The starting design was a nanobody (VHH) modelled against a bacterial acetyltransferase. All structures and binding effects described here were computed, not measured.

Target: MKKFIQNYLNRISYSQETSPNVDTLKKLQEHHLFHVPFENLDIHNHKKLSLNKENLYTKIVEQRRGGFCYELNGLFFLLLKELGFNAKMISACVYNNTKKEYGPEFDHLAIIVNLPQGEYLVDVGFGDFTLHPLKLTLEEKVNDPFGDFIFEETHQGSFTLYKIEGTTKTPQYSFTKTARQLEEFEGMCHYHQTSPDSHFTQKRLISIPVKNGRITISGDVLIKTENGIVSKSTLENEEAFQDVLMQYFK

Starting design: EVQLVESGGGLVQPGGSLRLSCAASGFTVRHFISGWFRQAPGQEREFVALIEWDSDSTDYSDSARGRFTISRDNAKNTVYLQMNSLKPEDTGVYFCAAWEFPRENRRKFKLYWGQGTQVTVSS

Predicted complex (target, then binder):
């Protein structure tokens, strides 16, 4: 219990106070995102993803790997619970901007944290998304270092999160506040590991924010963004891929 | 309207075998994943096994792999869990689960649970 907390906090280089308040939550999410990459590499190495809590801890904390949305938010949820946060996991339907439609229930796993100031959406598993918890206040713009966002109640008890760019609102995902358990995601996790219709089976992806940008491998392309300048290069073989992993993703 | 009915639970000695069945009805699409979960007294529900209806793709928990086999009979809309070399730690309520993928809108993917069947492994 206490060892789990200490090792996780060390994994994300967090040495500040751990009281379950909004400042701690904000810093924990930020530290996690800068140290734990989003990745689908096990899928492409033919290793089945395990949503067993001890296996998640071993993979992400002890072996210092990244993971998929279920793995990242599943383990982060456990940390928040151990630190005394009033947290729950929720199911989200991801918006497909190409098809202009939402994916299914359990397509994504996110976290809601209840604090005296209100409810916060917490997400360390959606890839290039928010840096900080988003306060769930309807029809009110929420400023985040990675962008501007807004929540709408689209049906009674059903909410949609949008990203705002100028006058454009782009749906990110929709959700209900129904508390979920990690095992409920096993079926959809299996789908994303095996179906040719899932984009996660198409190519290797690993991504992490850095101080002034982001580093991503997508298939055989290395993408670096620094101060708004994007550079791309082709990884010519598996040795080059492994070298970049060691250099940027450890 | 989707219904999952488990059967085949019971009392068995260590080292014995049981075969659980889960009959499914009321599905409107052919594409779903079926699974088994279990819950021991005082513990959280845990994943045991799953099987995809189209491809026979399977997955197992670490504790089940090598001892349990999930299978299905599509003609009977029934999923089976063959449990061999049973141990006292396998004792618990076993729940059938199904993840349904509606053809007309994948957004309506749904998870269903059965009521559970008791498995007791005791000498």
């Amino acid at each position: 219990m206490k060892k789990f907390i200490q090792n996780y906090l060390n994994r994300i280089s967090y040495s500040q106070e751990t009281s379950p308040n909004v400042d701690t939550l904000k810093k924990l999410q930020e530290h996690h995102l800068f140290h734990v990459p989003f990745e689908n590499l096990d899928i492409h190495n033919h290793k089945k993803l395990s949503l067993n809590k001890e296996n998640l801890y071993t993979k992400i904390v002890e072996q210092r790997r990244g993971g998929f949305c279920y793995e990242l938010n599943g383990l982060f949820f456990l940390l928040l619970k151990e630190l005394g946060f009033n947290a729950k996991m929720i199911s989200a339907c991801v918006y497909n901007n190409t098809k202009k439609e939402y994916g299914p229930e359990f397509d994504h796993l996110a976290i809601i944290v209840n604090l005296p100031q209100g409810e916060y959406l917490v997400d360390v598993g959606f890839g290039d998304f928010t840096l900080h918890p988003l306060k769930l206040t309807l029809e009110e713009k929420v400023n985040d270092p990675f962008g501007d966002f807004i929540f709408e109640e689209t049906h009674q008890g059903s909410f949609t999160l949008y990203k705002i760019e100028g006058t454009t609102k782009t749906p990110q995902y929709s959700f209900t506040k129904t508390a979920r358990q990690l095992e409920e995601f096993e079926g959809m996790c299996h789908y994303h590991q095996t179906s040719p219709d899932s984009h996660f089976t198409q190519k290797r992806l690993i991504s992490i924010p850095v101080k002034n940008g982001r580093i991503t491998i997508s298939g055989d392309v290395l993408i670096k963004t620094e101060n708004g300048i994007v550079s791309k290069s082709t990884l010519e073989n598996e040795e080059a891929f492994q070298d970049v992993l060691m250099q940027y993703f450890k | 309207e989707v219904q999952l009915v488990e059967s085949g639970g019971g009392l068995v000695q260590p080292g014995g075998s049981l075969r659980l069945s889960c009959a499914a009805s009321g599905f409107t699409v052919r594409h779903f994943i079926s699974g088994w979960f279990r819950q021991a007294p005082g513990q959280e529900r845990e994943f045991v096994a799953l099987i995809e209806w189209d491809s026979d793709s399977t997955d197992y928990s670490d504790s089940a792999r090598g001892r349990f086999t999930i299978s299905r009979d599509n003609a009977k809309n029934t999923v089976y869990l063959q449990m061999n070399s049973l141990k006292p730690e396998d004792t618990g309520v076993y729940f059938c689960a199904a993840w349904e993928f509606p053809r007309e809108n994948r957004r309506k993917f749904k998870l269903y649970w059965g009521q559970g069947t008791q498995v007791t492994v005791s000498s």

Numbering is sequential along each chain, and residues belong to the binder unless assigned to the target. The nanobody lay across a helical stretch of the target, from Glu183 to Thr194. Framework residues Phe37 and Phe47, with Leu50 and Trp99, gathered around target Glu186, while CDR3 also reached target residues Tyr102 to Phe106.

## Round 1: Arg107 and Leu111

The first variant had asparagine in place of Arg107 and lysine in place of Leu111, both in CDR3. Arg107 had rested against target Tyr102, and Leu111 against target Phe106 and Glu184. Predicted engagement of the target waned sharply relative to the starting design. No reliable pose emerged. Putting a charge beside an aromatic ring previously covered by leucine may have been costly, but neither mutation was tested alone.

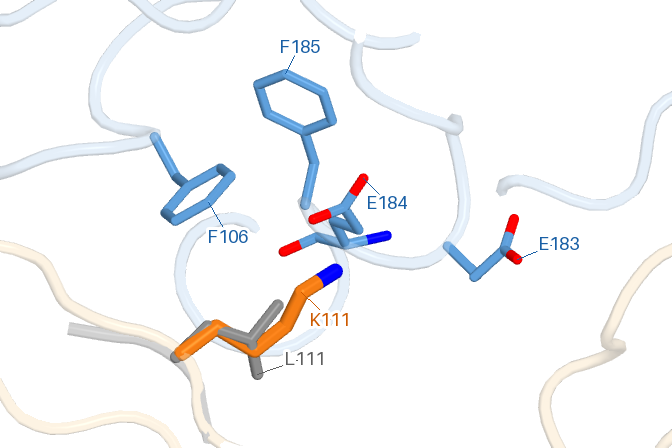
Lysine (orange) in place of Leu111 (gray), overlaid on the earlier pose, with target Phe106 and Glu184 (blue). Dashes in these pictures mark polar contacts in a single prediction; only those that persist from model to model count as bonds in the text.

## Round 2: Lys108 and Phe109

CDR3 received proline in place of both Lys108, which had no stable contact, and Phe109, which lay against target Pro104, Glu105, Phe106 and Met188. Swapping in the pair was predicted to leave a weaker binder. The complex could not be placed with confidence, possibly because consecutive prolines restricted the loop's backbone too much.

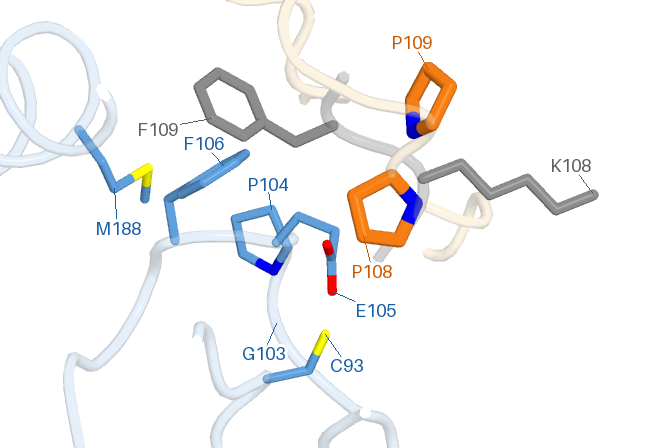
Prolines in place of Lys108 and Phe109, overlaid on the earlier pose, with target Pro104, Glu105, Phe106 and Met188.

## Round 3: Asp56 and Lys110

This round put glycine in place of Asp56 in CDR2 and serine in place of Lys110 in CDR3. Neither original residue consistently touched the target. Compared with the starting design, the pair was predicted to enhance affinity, and both mutations were carried forward. The new residues also lacked stable contacts, so direct interactions did not explain the gain.

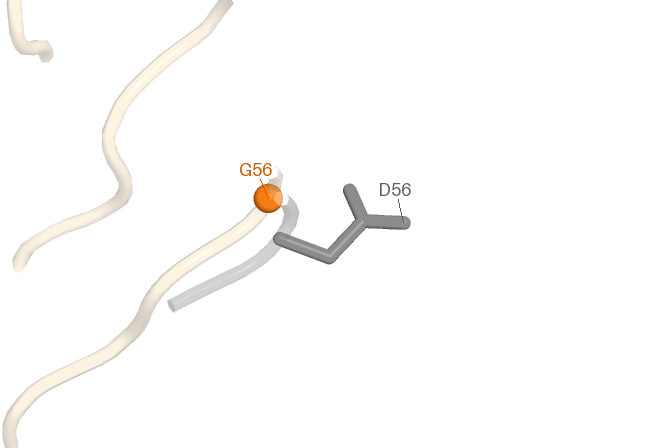
Glycine in place of Asp56, with no target residue near enough to draw.

## Round 4: Phe101 and Arg107

Tyrosine was introduced in place of both Phe101 and Arg107 in CDR3. In the best design so far, Phe101 leaned on target Met188 and Arg107 grazed target Tyr102. Modelled engagement persisted essentially unchanged, and the mutations were not kept. Neither tyrosine found a steady partner, and Phe109 lost its packing against target Glu105 and Phe106, suggesting that these contacts were dispensable in this variant.

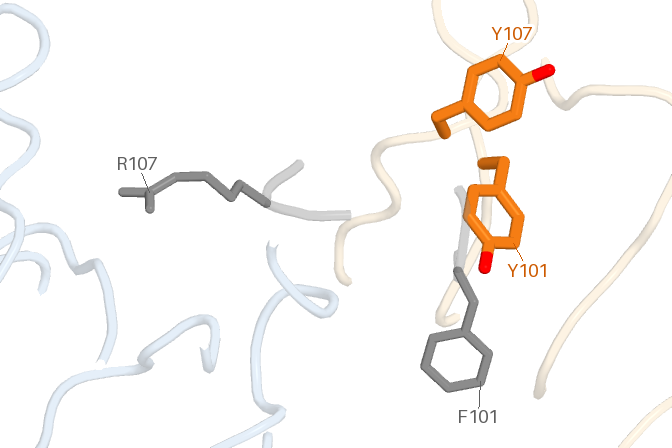
Tyrosines in place of Phe101 and Arg107, with the old binder overlaid on the new pose and no target residue within drawing range.

## Round 5: Leu50 and Arg106

The next variant carried phenylalanine in place of Leu50 in CDR2 and leucine in place of Arg106 in CDR3. Leu50 had sat against target Glu186 and His190, while Arg106 formed a salt bridge with target Glu101 near the like charge of target Lys99. These swaps were expected to weaken binding. The pose was uncertain. Crowding of the helix by the larger ring or loss of the salt bridge could have been responsible.

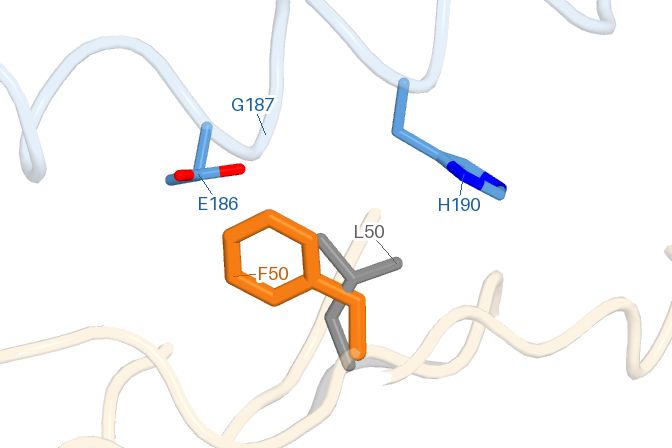
Phenylalanine in place of Leu50, overlaid on the earlier pose, with target Glu186, Gly187 and His190.

## Round 6: Trp99

Proline was tried in place of Trp99, a CDR3 residue that hydrogen-bonded to the backbone of target Glu184 and covered target Glu186 and Gly187. Compared with the best design so far, it was predicted to reduce affinity greatly. No dependable binding geometry was found. Glycine leaves a helix surface open to a broad ring, and proline probably could replace neither that packing nor the hydrogen bond.

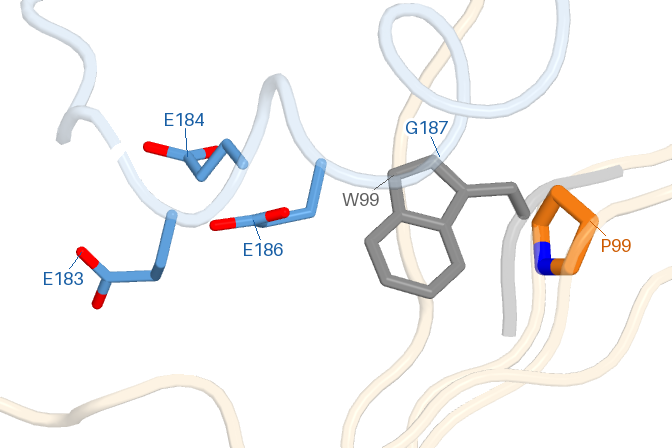
Proline in place of Trp99, overlaid on the earlier pose, with target Glu184, Glu186 and Gly187.

## Round 7: Ile33

CDR1 received tyrosine in place of Ile33, which had also rested on target Gly187. Computed engagement fell steeply. The variant had no convincing pose, plausibly because this close approach to the helix left too little room for tyrosine.

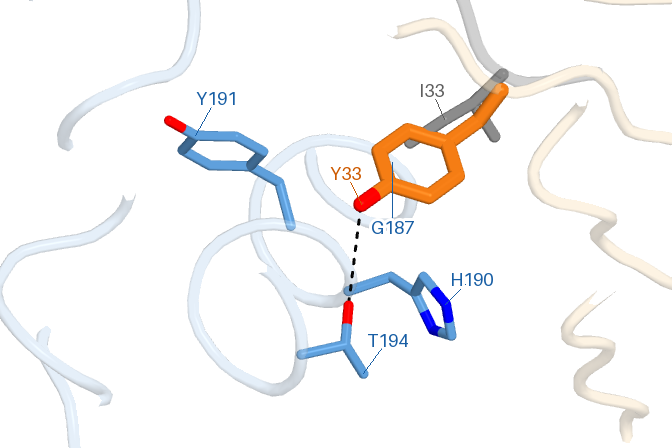
Tyrosine in place of Ile33, with target Gly187, His190, Tyr191 and Thr194.

## Round 8: Phe101

This round put valine in place of Phe101, the CDR3 neighbour of target Met188. Swapping in valine was predicted to make a stronger binder, and the mutation was retained. Val101 and Ile33 now met target Tyr191, and Pro102 settled against target Met188 and Tyr191. The smaller hydrophobic side chain may have let its neighbours fit more closely against the helix.

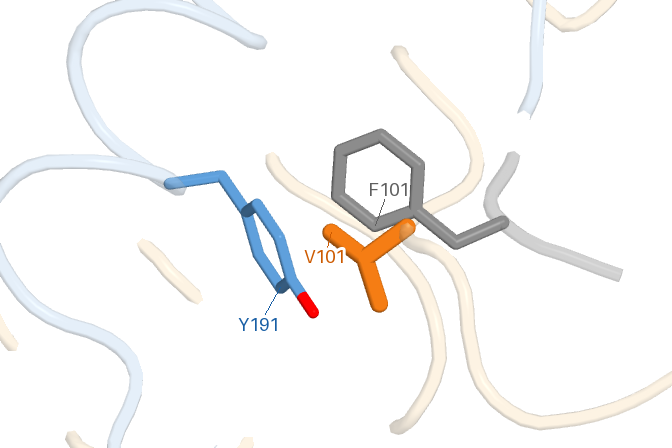
Valine in place of Phe101 beside target Tyr191, with the old binder overlaid on the new pose.

## Round 9: Asp59 and Glu100

The mutations were tyrosine in place of Asp59 in CDR2 and leucine in place of Glu100 in CDR3. Asp59 had lain near the like charge of target Glu186, and Glu100 had no lasting target contact. Against the best design so far, the pair was predicted to reduce affinity. Tyr59 only brushed target His190, and Leu100 found no steady partner. Ser57 lost its hydrogen bond to target His190, Trp99 its packing with target Glu186, and Pro102 its packing with target Met188. These losses may have outweighed any relief of charge repulsion.

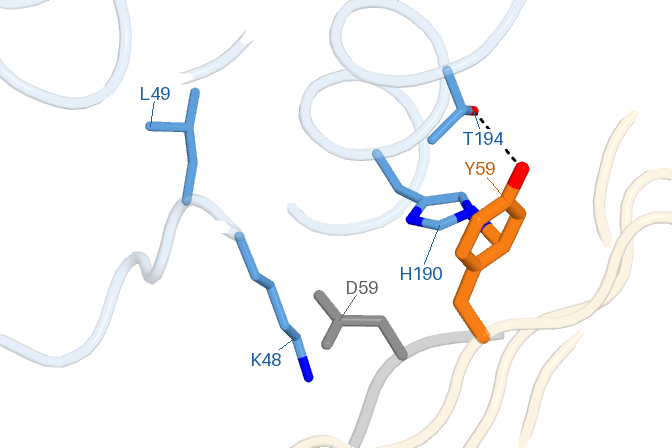
Tyrosine in place of Asp59, with target Lys48, Leu49, His190 and Thr194.

## Round 10: Glu100 and Pro102

CDR3 was given tyrosine in place of Glu100, which lacked a stable target partner, and methionine in place of Pro102, which touched target Pro104, Met188 and Tyr191. Predicted engagement waned. Neither new residue held a contact, and Val101 parted from target Tyr191, although Asp59 gained packing against target Lys48. Both variants lacking Glu100 had now fared worse, hinting at an indirect role in loop shape, but neither isolated it.

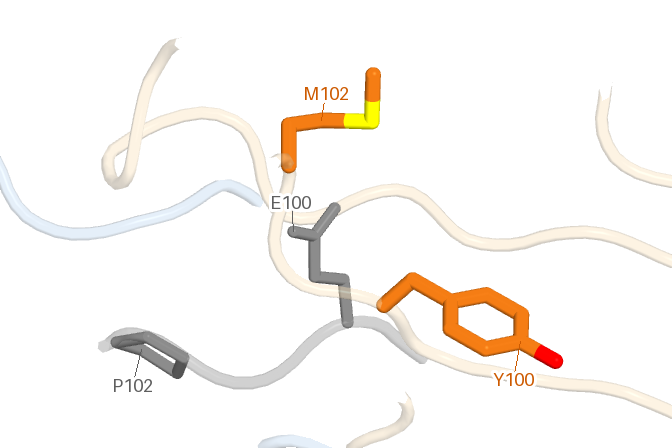
Tyrosine in place of Glu100 and methionine in place of Pro102, with the old binder overlaid on the new pose and no target residue close enough to show.

## Round 11: Glu52 and Trp99

This variant had tyrosine in place of Glu52 in CDR2 and isoleucine in place of Trp99. Glu52 had hydrogen-bonded to target Thr194, and Trp99 still engaged target Glu184, Glu186 and Gly187. The swaps were expected to leave a much weaker binder. No trustworthy pose resulted. Isoleucine lacks tryptophan's flat ring and side-chain hydrogen-bond donor, a likely cause, though replacing Glu52 may have contributed.

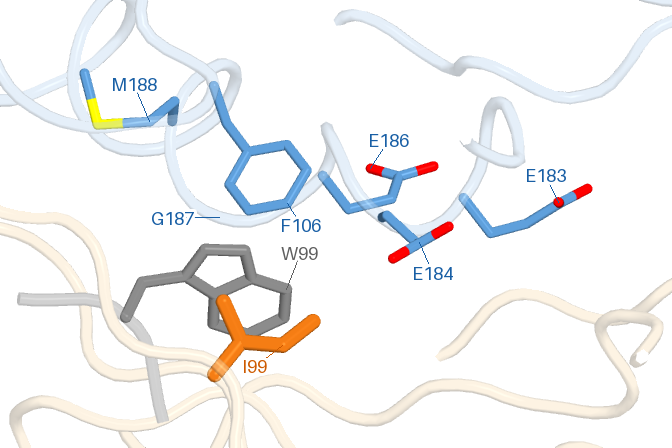
Isoleucine in place of Trp99, with target Phe106, Glu184, Glu186 and Gly187.

## Round 12: Glu52 and Ser110

Arginine in place of Glu52 was combined with histidine in place of Ser110. Glu52 had bonded to target Thr194, while Ser110 skimmed target Glu105. Compared with the best design so far, the pair was predicted to reduce affinity severely. The binder's placement was unresolved. A longer, oppositely charged residue at position 52 may have disrupted the hydrogen bond, but an effect of His110 could not be excluded.

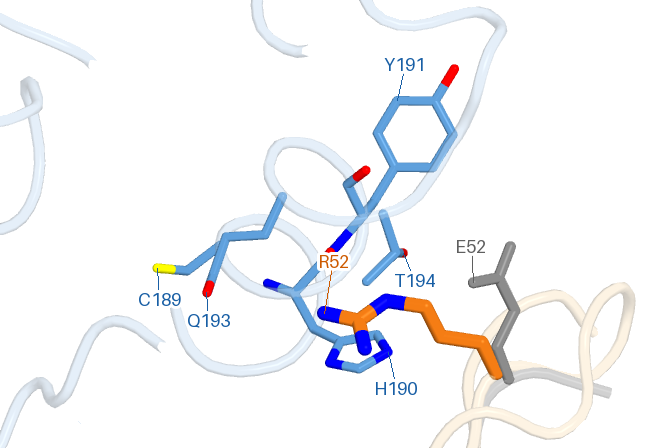
Arginine in place of Glu52, overlaid on the earlier pose, with target His190, Tyr191 and Thr194.

## Round 13: Pro102 and Phe109

CDR3 received arginine in place of Pro102 and proline in place of Phe109. Pro102 had contacted target Pro104, Met188 and Tyr191, and Phe109 target Glu105 and Phe106. Modelled engagement intensified greatly, and both mutations were carried forward. Arg102 made no stable contact and Pro109 only grazed target Glu105. Elsewhere, packing appeared between Asp59 and target Lys48, Val101 and target Met188, and Arg106 and target Tyr102. Relocating the proline may have reshaped the loop to its neighbours' benefit, although neither mutation could be credited separately.

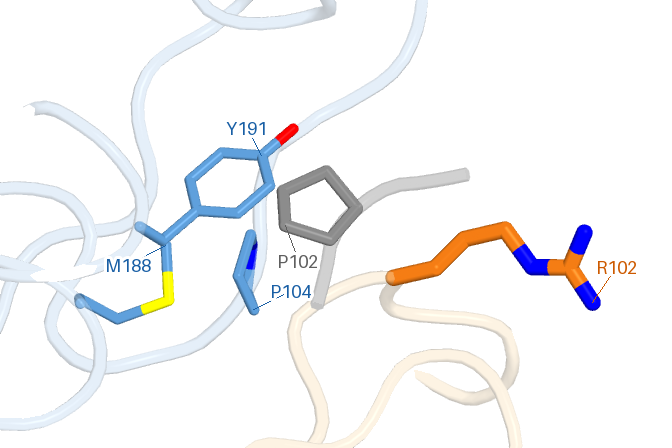
Arginine in place of Pro102, with target Pro104, Met188 and Tyr191.

## Round 14: Trp99 and Pro109

Histidine was tried in place of both Trp99 and Pro109. Trp99 had covered target Glu184, Glu186 and Gly187, keeping its hydrogen bond, and Pro109 lightly touched target Glu105. Swapping in the histidines was predicted to weaken binding. His99 bonded instead to the backbone of target Glu105 and lay against target Phe106, Gly187 and Met188, while His109 kept the marginal contact. Ile33 gained target His190, but Arg106 lost its packing with target Tyr102, as did Ser110 with target Glu105. The smaller ring at position 99 may have anchored the loop less well.

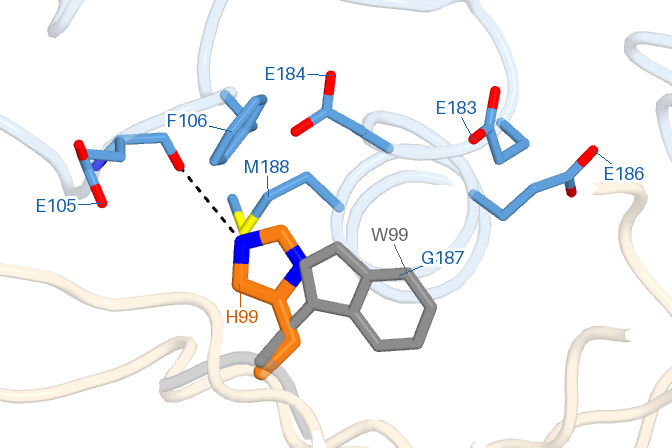
Histidine in place of Trp99, with target Glu105, Phe106, Glu184, Gly187 and Met188.

## The resulting design

The round 13 design was best overall, with a confidently modelled interface and far better predicted binding than the start. It carried Gly56, Val101, Arg102, Pro109 and Ser110.

Final design: EVQLVESGGGLVQPGGSLRLSCAASGFTVRHFISGWFRQAPGQEREFVALIEWDSGSTDYSDSARGRFTISRDNAKNTVYLQMNSLKPEDTGVYFCAAWEVRRENRRKPSLYWGQGTQVTVSS

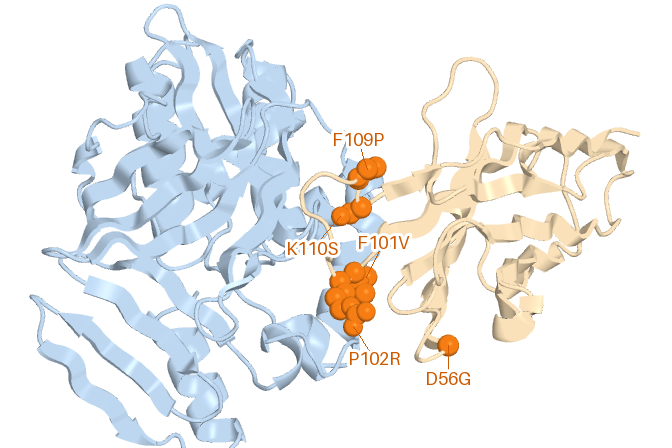
The final complex, with the target pale blue, the binder pale orange and the mutated side chains as orange spheres.

The predictions favored a close fit to the target helix: tryptophan at position 99 over target Glu184 to Gly187, and compact aliphatic residues at 33 and 101 against target Tyr191. Less directly, they supported Leu50 against target His190, Glu52 bonding to target Thr194, and Leu111 against target Phe106. Aromatic Phe37 and Phe47 completed the core but were never varied. Around it, Glu44, Arg45 and Asp59 formed salt bridges with target Lys53, Glu183 and Lys48, respectively, while Ser57, Arg106 and Ser110 hydrogen-bonded to target His190, Ser174 and Glu105.

Proline at 109 was favored together with Arg102, but not beside a second proline. The predictions argued against replacing Trp99 or putting a bulky ring at 33 and, from paired mutations only, against a ring at 50, a positive charge at 111, or removing Glu52 or Glu100.